# Designing a nanobody against a manganese transport regulator

A tyrosine, followed closely by two histidines along a helix, marks this site on the manganese transport regulator from the Terrabacteria group. The binder is a nanobody that approaches it mainly through the CDR3 loop. Every structure here, like every gain, loss or unchanged result, is a computational estimate rather than a measurement.

Target sequence: MHLSDFHTFRGYEILDREKKKLTPSMEDYMEMIYRLCMNSPYVRMNQLAEKLNVRTSSSTKIVQKLNALDLVHYEKYGLIELSEKGKILGEYLYHRHHVIERFLELIGNQGSVLKDTELIEHYIRPELLHHLECFNAFMNQNKDIKERYEAFIDKEMNQH

Starting nanobody: QVQLVESGGGSVQAGGSLRLSCAASGRTSSINAMAWFRQAPGKERENVAVIKTSDGSTYYAESVKGRFTISRDNAKNTVYLQMNSLKPEDTAVYYCAALTYPPSNPMSILYYDYWGQGTQVTVSS

A model of the two together, with the target as the first chain:
């Protein structure tokens, strides 16, 4: 396995074990909870629902499922906290999102990079994700090659 | 986007000191760690030192522990590498790098999306 570090590999293992029980929507919740936990040890249900642009009743239902999987800790009327397992999975999902978003930016995606990232991220296998990660690193570390690619794309896109 | 510009490179005799600077501009609030990497001719680029923006935690490659110190001036969005007791094997192009998400291991080169142009450090015997 050519994953980038130990925590990314552990996150993949958790995702693989829970694959049958985790929907793309549940993955989006785990990623958002992880993002919100960067600024605070706890997440409020209304804060989460607002960020995900969903009803609070919908977010409560999903968070209860995540709690049953020991991915978050949530008590009635309380705050949402990541479990140890949830932190590891959330980190992987955030990393996956970041790698794909950067890849789409680097290849010159003219549309909404965020929208396209969200459409495909749930279906990118770890081996492919690692190749995208390596591509990003290579391009980011080789400015001359990156500039040559950008010039090529500009020419191709501006041919009328 | 984050832009990084290194300065402070140059030539020095073995045993000497140099201080590298890296100024960050653009979306600097998104930076979660800044690092120094180096690449000697014919070798792979390697991590030298990391500083996290969240708590100021530092990490060092074994080959530079006790000789190099990474520090940060948050007001100026600038990171420094104080290099003391320099050796010929420290000769390399030194790159500043930044990452914008909180990895569990900030030493991995694969997490760094933003890089400076590099500054040459030459240590003569």
């Amino acid at each position: 396995m050519h994953l980038s570090d130990f925590h990314t590999f552990r996150g993949y293992e958790i995702l693989d074990r829970e694959k049958k029980k985790l929907t793309p929507s549940m993955e989006d919740y785990m990623e958002m909870i992880y993002r919100l936990c960067m600024n605070s040890p706890y997440v409020r249900m209304n804060q989460l629902a607002e960020k995900l642009n969903v009803r609070t009743s919908s977010s409560t239902k999903i968070v209860q499922k995540l709690n049953a999987l020991d991915l978050v800790h949530y008590e009635k009327y309380g705050l949402i906290e990541l479990s140890e397992k949830g932190k590891i999975l959330g980190e992987y999902l955030y990393h996956r999102h970041h790698v794909i978003e950067r890849f789409l930016e680097l290849i010159g995606n003219q549309g909404s990079v965020l929208k396209d990232t969200e459409l495909i991220e749930h279906y990118i296998r770890p081996e492919l994700l690692h190749h995208l990660e390596c591509f990003n690193a290579f391009m980011n570390q080789n400015k001359d090659i990156k500039e040559r690619y950008e010039a090529f794309i500009d020419k191709e896109m501006n041919q009328h | 986007q984050v832009q990084l510009v290194e300065s402070g490179g140059g030539s020095v005799q073995a045993g000497g000191s140099l201080r590298l600077s890296c100024a960050a501009s653009g979306r600097t609030s998104s930076i979660n760690a800044m690092a120094w990497f180096r690449q000697a001719p014919g070798k792979e680029r390697e991590n030298v030192a990391v500083i996290k923006t969240s708590d100021g935690s530092t990490y060092y490659a074994e080959s530079v522990k006790g000789r190099f110190t990474i520090s940060r001036d948050n007001a100026k969005n600038t990171v420094y590498l104080q290099m003391n007791s320099l050796k010929p094997e420290d000769t390399a192009v030194y790159y500043c790098a930044a990452l914008t998400y909180p990895p569990s291991n900030p030493m991995s080169i694969l997490y760094y999306d933003y890089w400076g142009q590099g500054t040459q450090v030459t240590v003569s015997s």

Numbering is sequential along each chain and follows no antibody scheme. Each trial alters the baseline, the best design so far, and is compared with it.

## Trial 1: L110R/Y111P

Problem: What happens when arginine and proline replace neighboring leucine and tyrosine residues in CDR3?

Solution: The variant scores far below the baseline and is dropped. Originally, binder L110 rests against target E133, while binder Y111 hydrogen-bonds to target D5 and leans on H95. The variant cannot be placed reliably. Proline may distort the loop, but neither substitution is isolated.

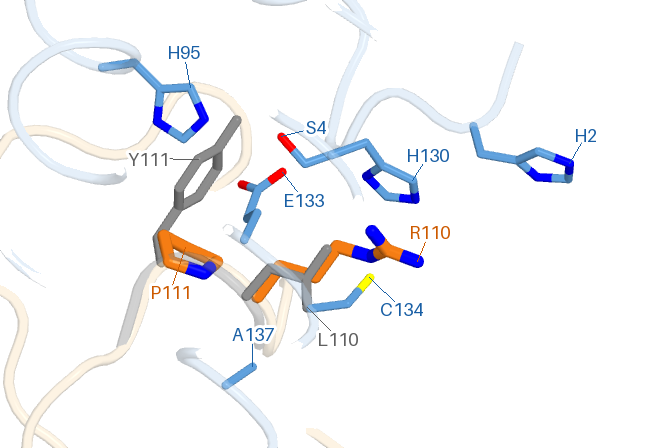
L110R/Y111P overlaid on the baseline pose, with old side chains gray, new ones orange, and target residues including H95 and E133 blue. The close-ups each come from a single predicted structure, whose polar contacts are dashed; some don't hold up in repeat predictions, and the text doesn't count them.

## Trial 2: P102R

Problem: How does arginine fare in place of this CDR3 proline?

Solution: P102R is predicted to stabilize the complex and enters the baseline. The arginine keeps proline's contacts with target M38 and Y94, adding hydrogen bonds to their backbones and to target N39. Greater reach and a backbone NH, which proline lacks, plausibly help.

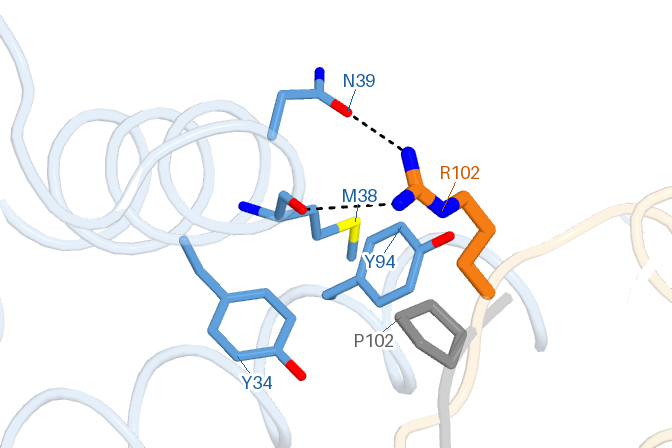
P102R beside target M38, N39 and Y94.

## Trial 3: I109G

Problem: What follows from removing this CDR3 side chain?

Solution: The variant scores level with the baseline, which stays. Binder I109 lies against target Q141, whereas glycine hardly reaches it, so that contact seems to contribute little.

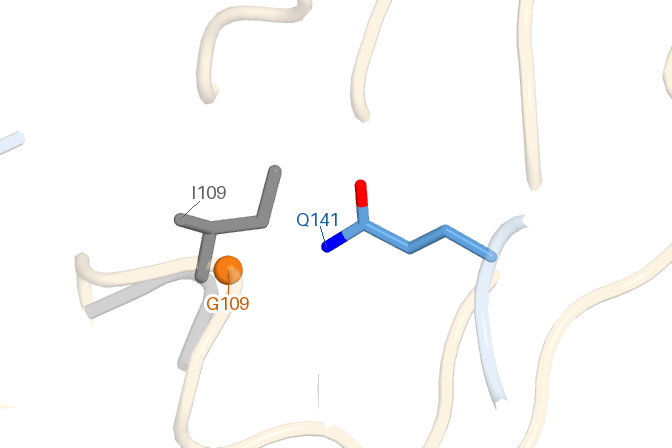
I109G beside target Q141.

## Trial 4: Y101G/R102F

Problem: What if binder position 101 loses its ring and position 102 gains one?

Solution: By the model, the variant is far less likely to bind, and it is discarded. In the baseline, binder Y101 meets target Y94, H95 and H98, while binder R102 engages target M38, N39 and Y94. No dependable pose emerges afterward. Glycine may leave a gap against the helix, though phenylalanine could share the blame.

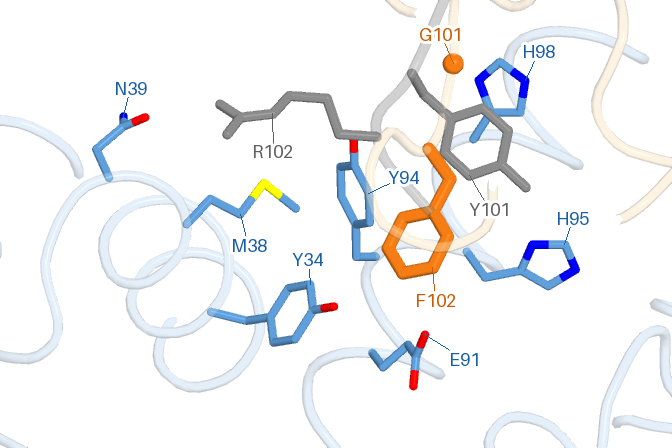
Y101G/R102F overlaid on the baseline pose near target M38, Y94, H95 and H98.

## Trial 5: S108N/L110M

Problem: How do an amide and a flexible, sulfur-bearing side chain fare midway through CDR3?

Solution: The pair scores above the baseline and is carried forward. Binder S108 only grazes target S4, but asparagine hydrogen-bonds to it. Binder M110 extends leucine's contact with target E133 to C134 and A137, small residues suited to a nonpolar partner. Either substitution, or both, could supply the gain.

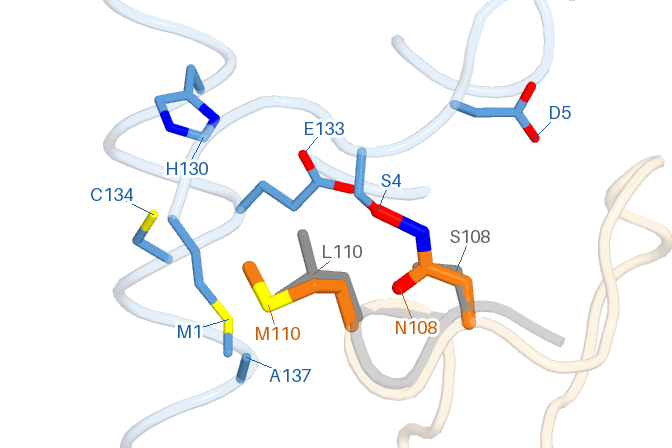
S108N/L110M with target S4, E133, C134 and A137.

## Trial 6: Y114F

Problem: Does the hydroxyl at the end of CDR3 matter?

Solution: Predicted stability is essentially unchanged, and the baseline stands. Either ring merely brushes target R102, suggesting that the hydroxyl has little to do here.

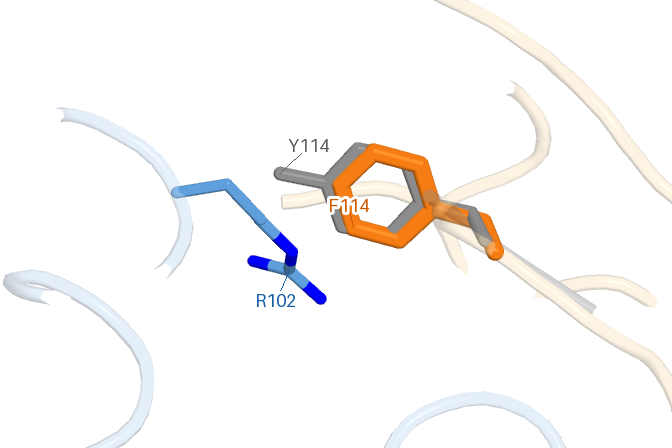
Y114F beside target R102.

## Trial 7: S104G/I109F

Problem: What comes of shrinking one CDR3 residue while enlarging another?

Solution: The model finds binding about equally likely, so neither substitution is kept. Glycine loses serine's side-chain hydrogen bond to target E91 but preserves the backbone one. Binder F109 touches target Q141 less than isoleucine does. New contacts, from binder framework R45 to target Q141 and binder Y101 to target H95, may compensate.

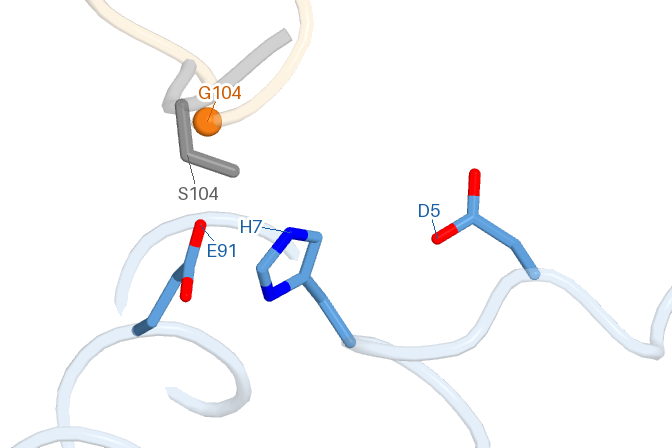
S104G near target D5, H7 and E91.

## Trial 8: T100Y/R102M

Problem: How does CDR3 respond to a ring at 100 and an uncharged chain at 102?

Solution: The pair is predicted to destabilize the complex and is set aside. Binder T100 skims target H98, while tyrosine finds no lasting partner. Methionine retains the backbone hydrogen bond to target Y94 but loses arginine's contacts with target M38 and N39. Those losses may matter, as may tyrosine's bulk.

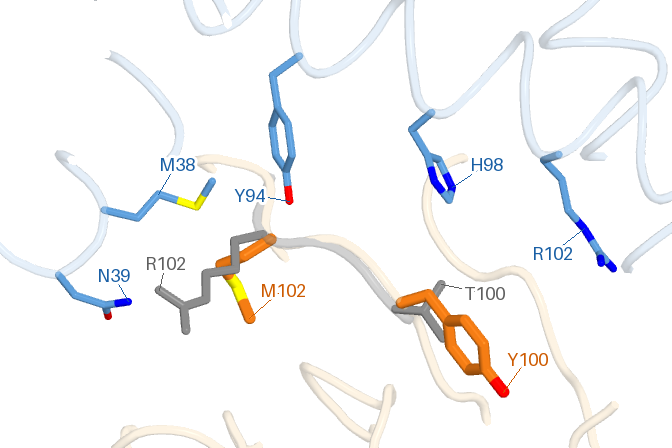
T100Y/R102M with target M38, N39, Y94 and H98.

## Trial 9: N108D

Problem: What happens when this CDR3 amide becomes a similarly sized acid?

Solution: Binding becomes far less likely, by the model, so asparagine stays. Binder N108 hydrogen-bonds to target S4, whereas the aspartate variant has no trustworthy pose. Aspartate's side chain cannot donate a hydrogen bond, and its charge may repel nearby target D5.

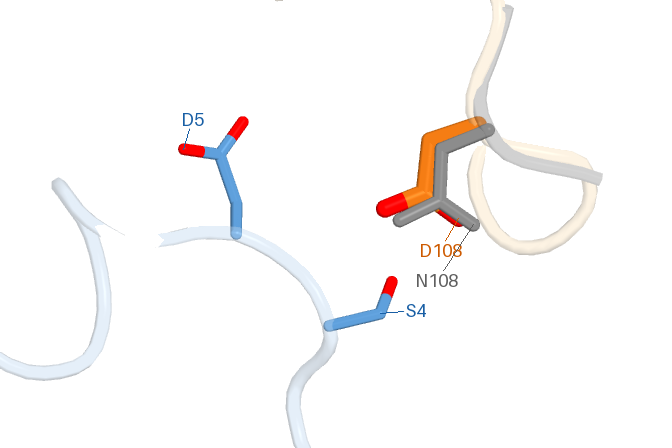
N108D overlaid on the baseline pose beside target S4 and D5.

## Trial 10: T100D/Y101F

Problem: What is the effect of adding an acid to CDR3 and removing the hydroxyl next door?

Solution: The variant scores about the same as the baseline and is not adopted. Binder D100 replaces threonine's faint contact with target H98 with a salt bridge to target R102, and binder D113 gains a hydrogen bond to target N140. Binder F101 still lies against target Y94 and H98 but loses the hydrogen bond to H95. Gains and losses may cancel.

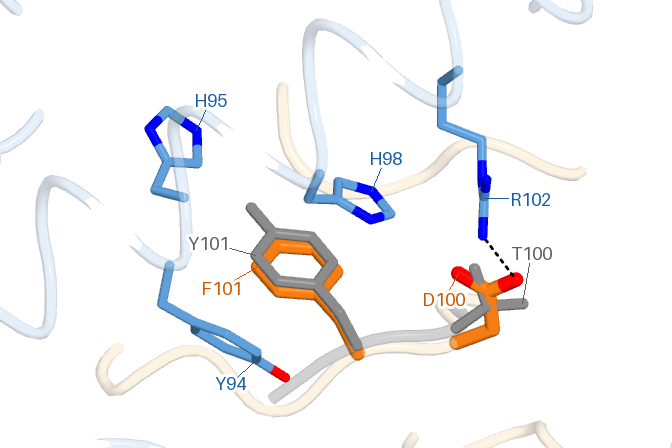
T100D/Y101F with target Y94, H95, H98 and R102.

## Trial 11: Y111R/Y114H

Problem: How do arginine and histidine fare in place of two CDR3 tyrosines?

Solution: Severe destabilization is predicted, and the baseline remains. Binder Y111 normally links target D5 and H95, while binder Y114 scarcely reaches target R102. The variant's placement is too uncertain to read. The more engaged position, 111, is the likelier cause, though this trial cannot establish that.

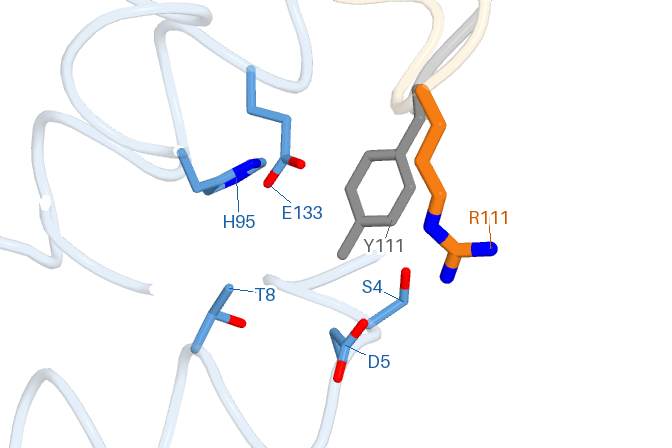
Y111R overlaid on the baseline pose near target D5, H95 and E133.

## Trial 12: Y112F

Problem: What does removing this CDR3 hydroxyl do?

Solution: It makes no appreciable difference to predicted binding, and tyrosine is retained. Both rings have only glancing contact with target N140, consistent with a peripheral position.

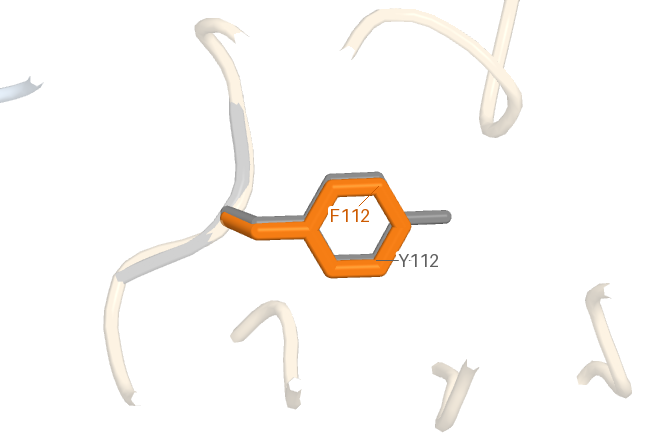
Y112F, with no target residue close enough to draw.

## Trial 13: N108L/Y111F

Problem: What if two CDR3 side chains lose their polar groups?

Solution: The variant scores below the baseline and is dropped. Leucine gives up asparagine's hydrogen bond to target S4 and finds no stable replacement. Phenylalanine sits against target H7 and H95 but cannot hydrogen-bond to target D5. Either lost bond could account for the decline.

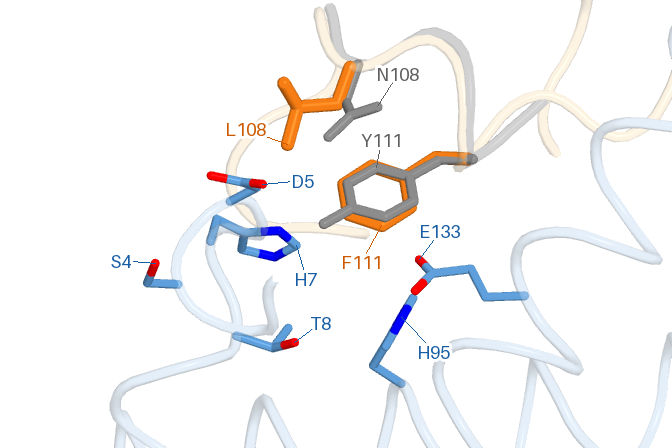
N108L/Y111F with target S4, D5, H7 and H95.

## Trial 14: Y101W/R102N

Problem: How does a larger ring fare in CDR3 beside a shorter, neutral neighbor?

Solution: This variant is more likely to bind, by the model, and becomes the baseline. Tryptophan spreads across target Y94, H95 and H98, hydrogen-bonding to H98 where tyrosine bonds to H95. Binder N102 loses arginine's bond to target N39 but keeps the target M38 contact and the backbone bond to Y94. The broader ring is a plausible source of the gain, but it is not tested alone.

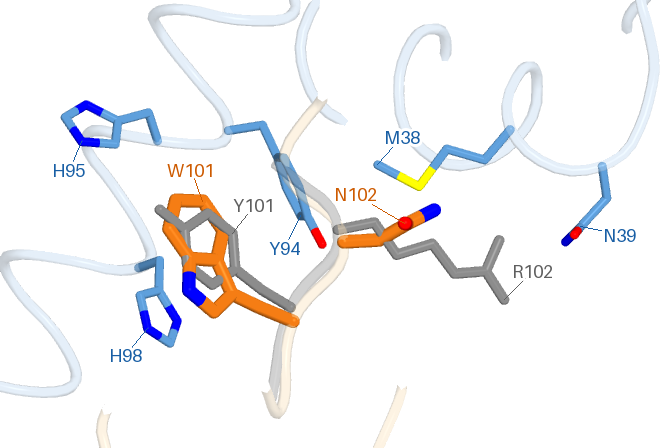
Y101W/R102N with target M38, N39, Y94, H95 and H98.

## Trial 15: Y111F

Problem: What does this CDR3 substitution do on its own?

Solution: The variant roughly matches the baseline in predicted stability and is not kept. The hydrogen bond to target D5 disappears, and the ring only skims target H95 and E133. A new hydrogen bond from binder Y114 to target R102 may compensate. This points toward N108L as the liability in trial 13, although the baseline has since changed.

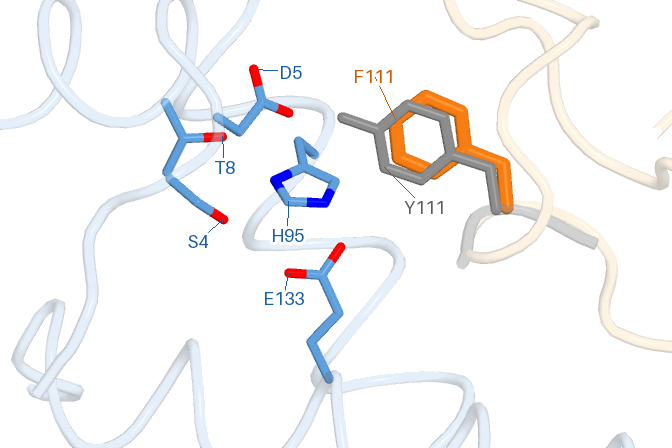
Y111F near target D5, H95 and E133.

## Trial 16: D113S

Problem: What happens when serine replaces the acid late in CDR3?

Solution: D113S is predicted to destabilize the complex, so aspartate stays. Both residues lie against target R102 and form a backbone hydrogen bond with it, but serine loses the bonds to target H98 and N140. It is probably too short to bridge them, and a new backbone bond from binder Y112 to target N140 apparently cannot make up the difference.

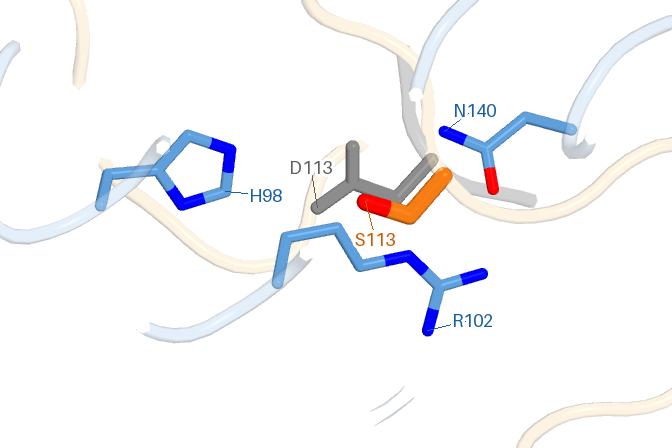
D113S with target H98, R102 and N140.

## Trial 17: D113F/Y114F

Problem: How do adjacent phenylalanines fare at the end of CDR3?

Solution: The pair scores far below the baseline and is discarded. No reliable arrangement is found, but phenylalanine cannot reproduce binder D113's hydrogen bonds to target H98 and N140. Binder Y114 hardly meets the target, and Y114F alone is neutral on an earlier baseline, so D113F is the likely cause.

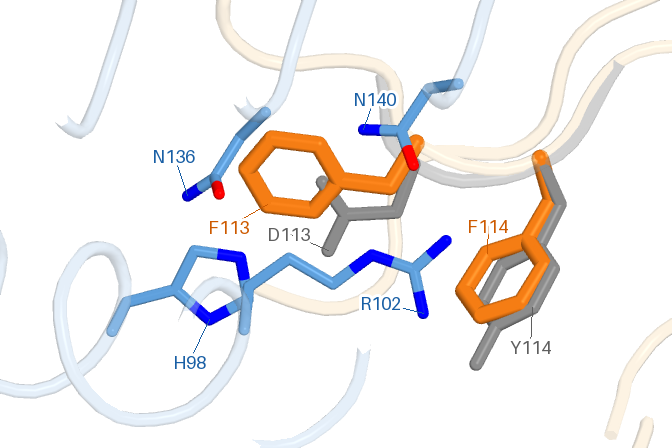
D113F/Y114F overlaid on the baseline pose near target H98, R102 and N140.

## Trial 18: P103L

Problem: What follows from exchanging this CDR3 proline for leucine?

Solution: The model makes binding far less likely, and proline is retained. Leucine settles against target Y94, which proline only grazes, so the contacts do not explain the result. Proline's rigidity may hold the loop in shape.

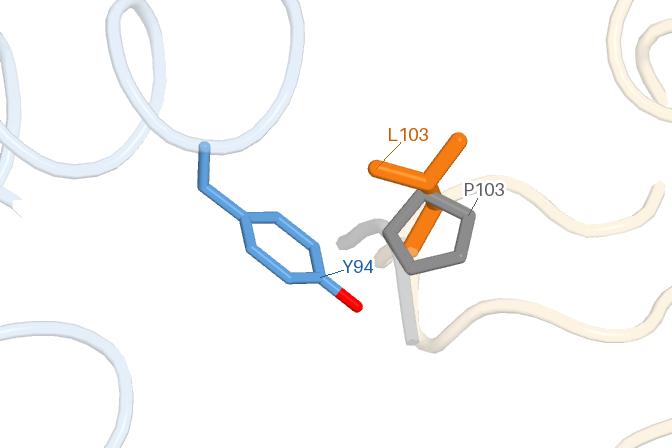
P103L beside target Y94.

## The final design

The best design overall is the baseline from trial 14, which carries Y101W/P102N/S108N/L110M relative to the start. It scores far above the starting nanobody, and its interface is predicted with confidence.

Final nanobody: QVQLVESGGGSVQAGGSLRLSCAASGRTSSINAMAWFRQAPGKERENVAVIKTSDGSTYYAESVKGRFTISRDNAKNTVYLQMNSLKPEDTAVYYCAALTWNPSNPMNIMYYDYWGQGTQVTVSS

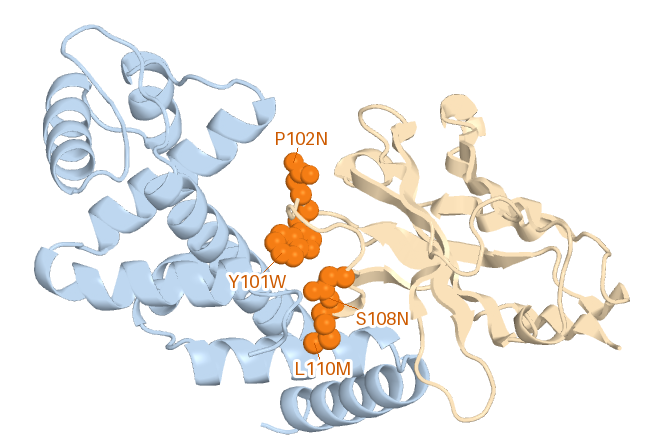
The final complex, with the target pale blue, the binder pale orange and side chains that differ from the start as orange spheres.

## What this target wants from a binder

The predictions favor an aromatic residue at binder position 101 against target Y94, H95 and H98, beside a polar residue at 102 that reaches target M38. Tryptophan with asparagine is the best pairing tried. They also favor a neutral amide at binder 108 for target S4, together with methionine at 110 across target E133, C134 and A137.

Aspartate is preferred at binder 113, among target H98, R102 and N140, while binder 111 accepts tyrosine or phenylalanine near target H95. Binder S104 hydrogen-bonds to target E91, and framework W115, never varied, contacts target N140, Q141 and K143. Binder 109 tolerates a change in size, and the hydroxyls at 112 and 114 appear dispensable.

In the binder, the predictions argue against aspartate at 108, serine at 113 and leucine in place of P103. With less certainty, because they occur only in paired substitutions, they also disfavor glycine at 101, leucine at 108, proline or arginine at 111, and phenylalanine at 113.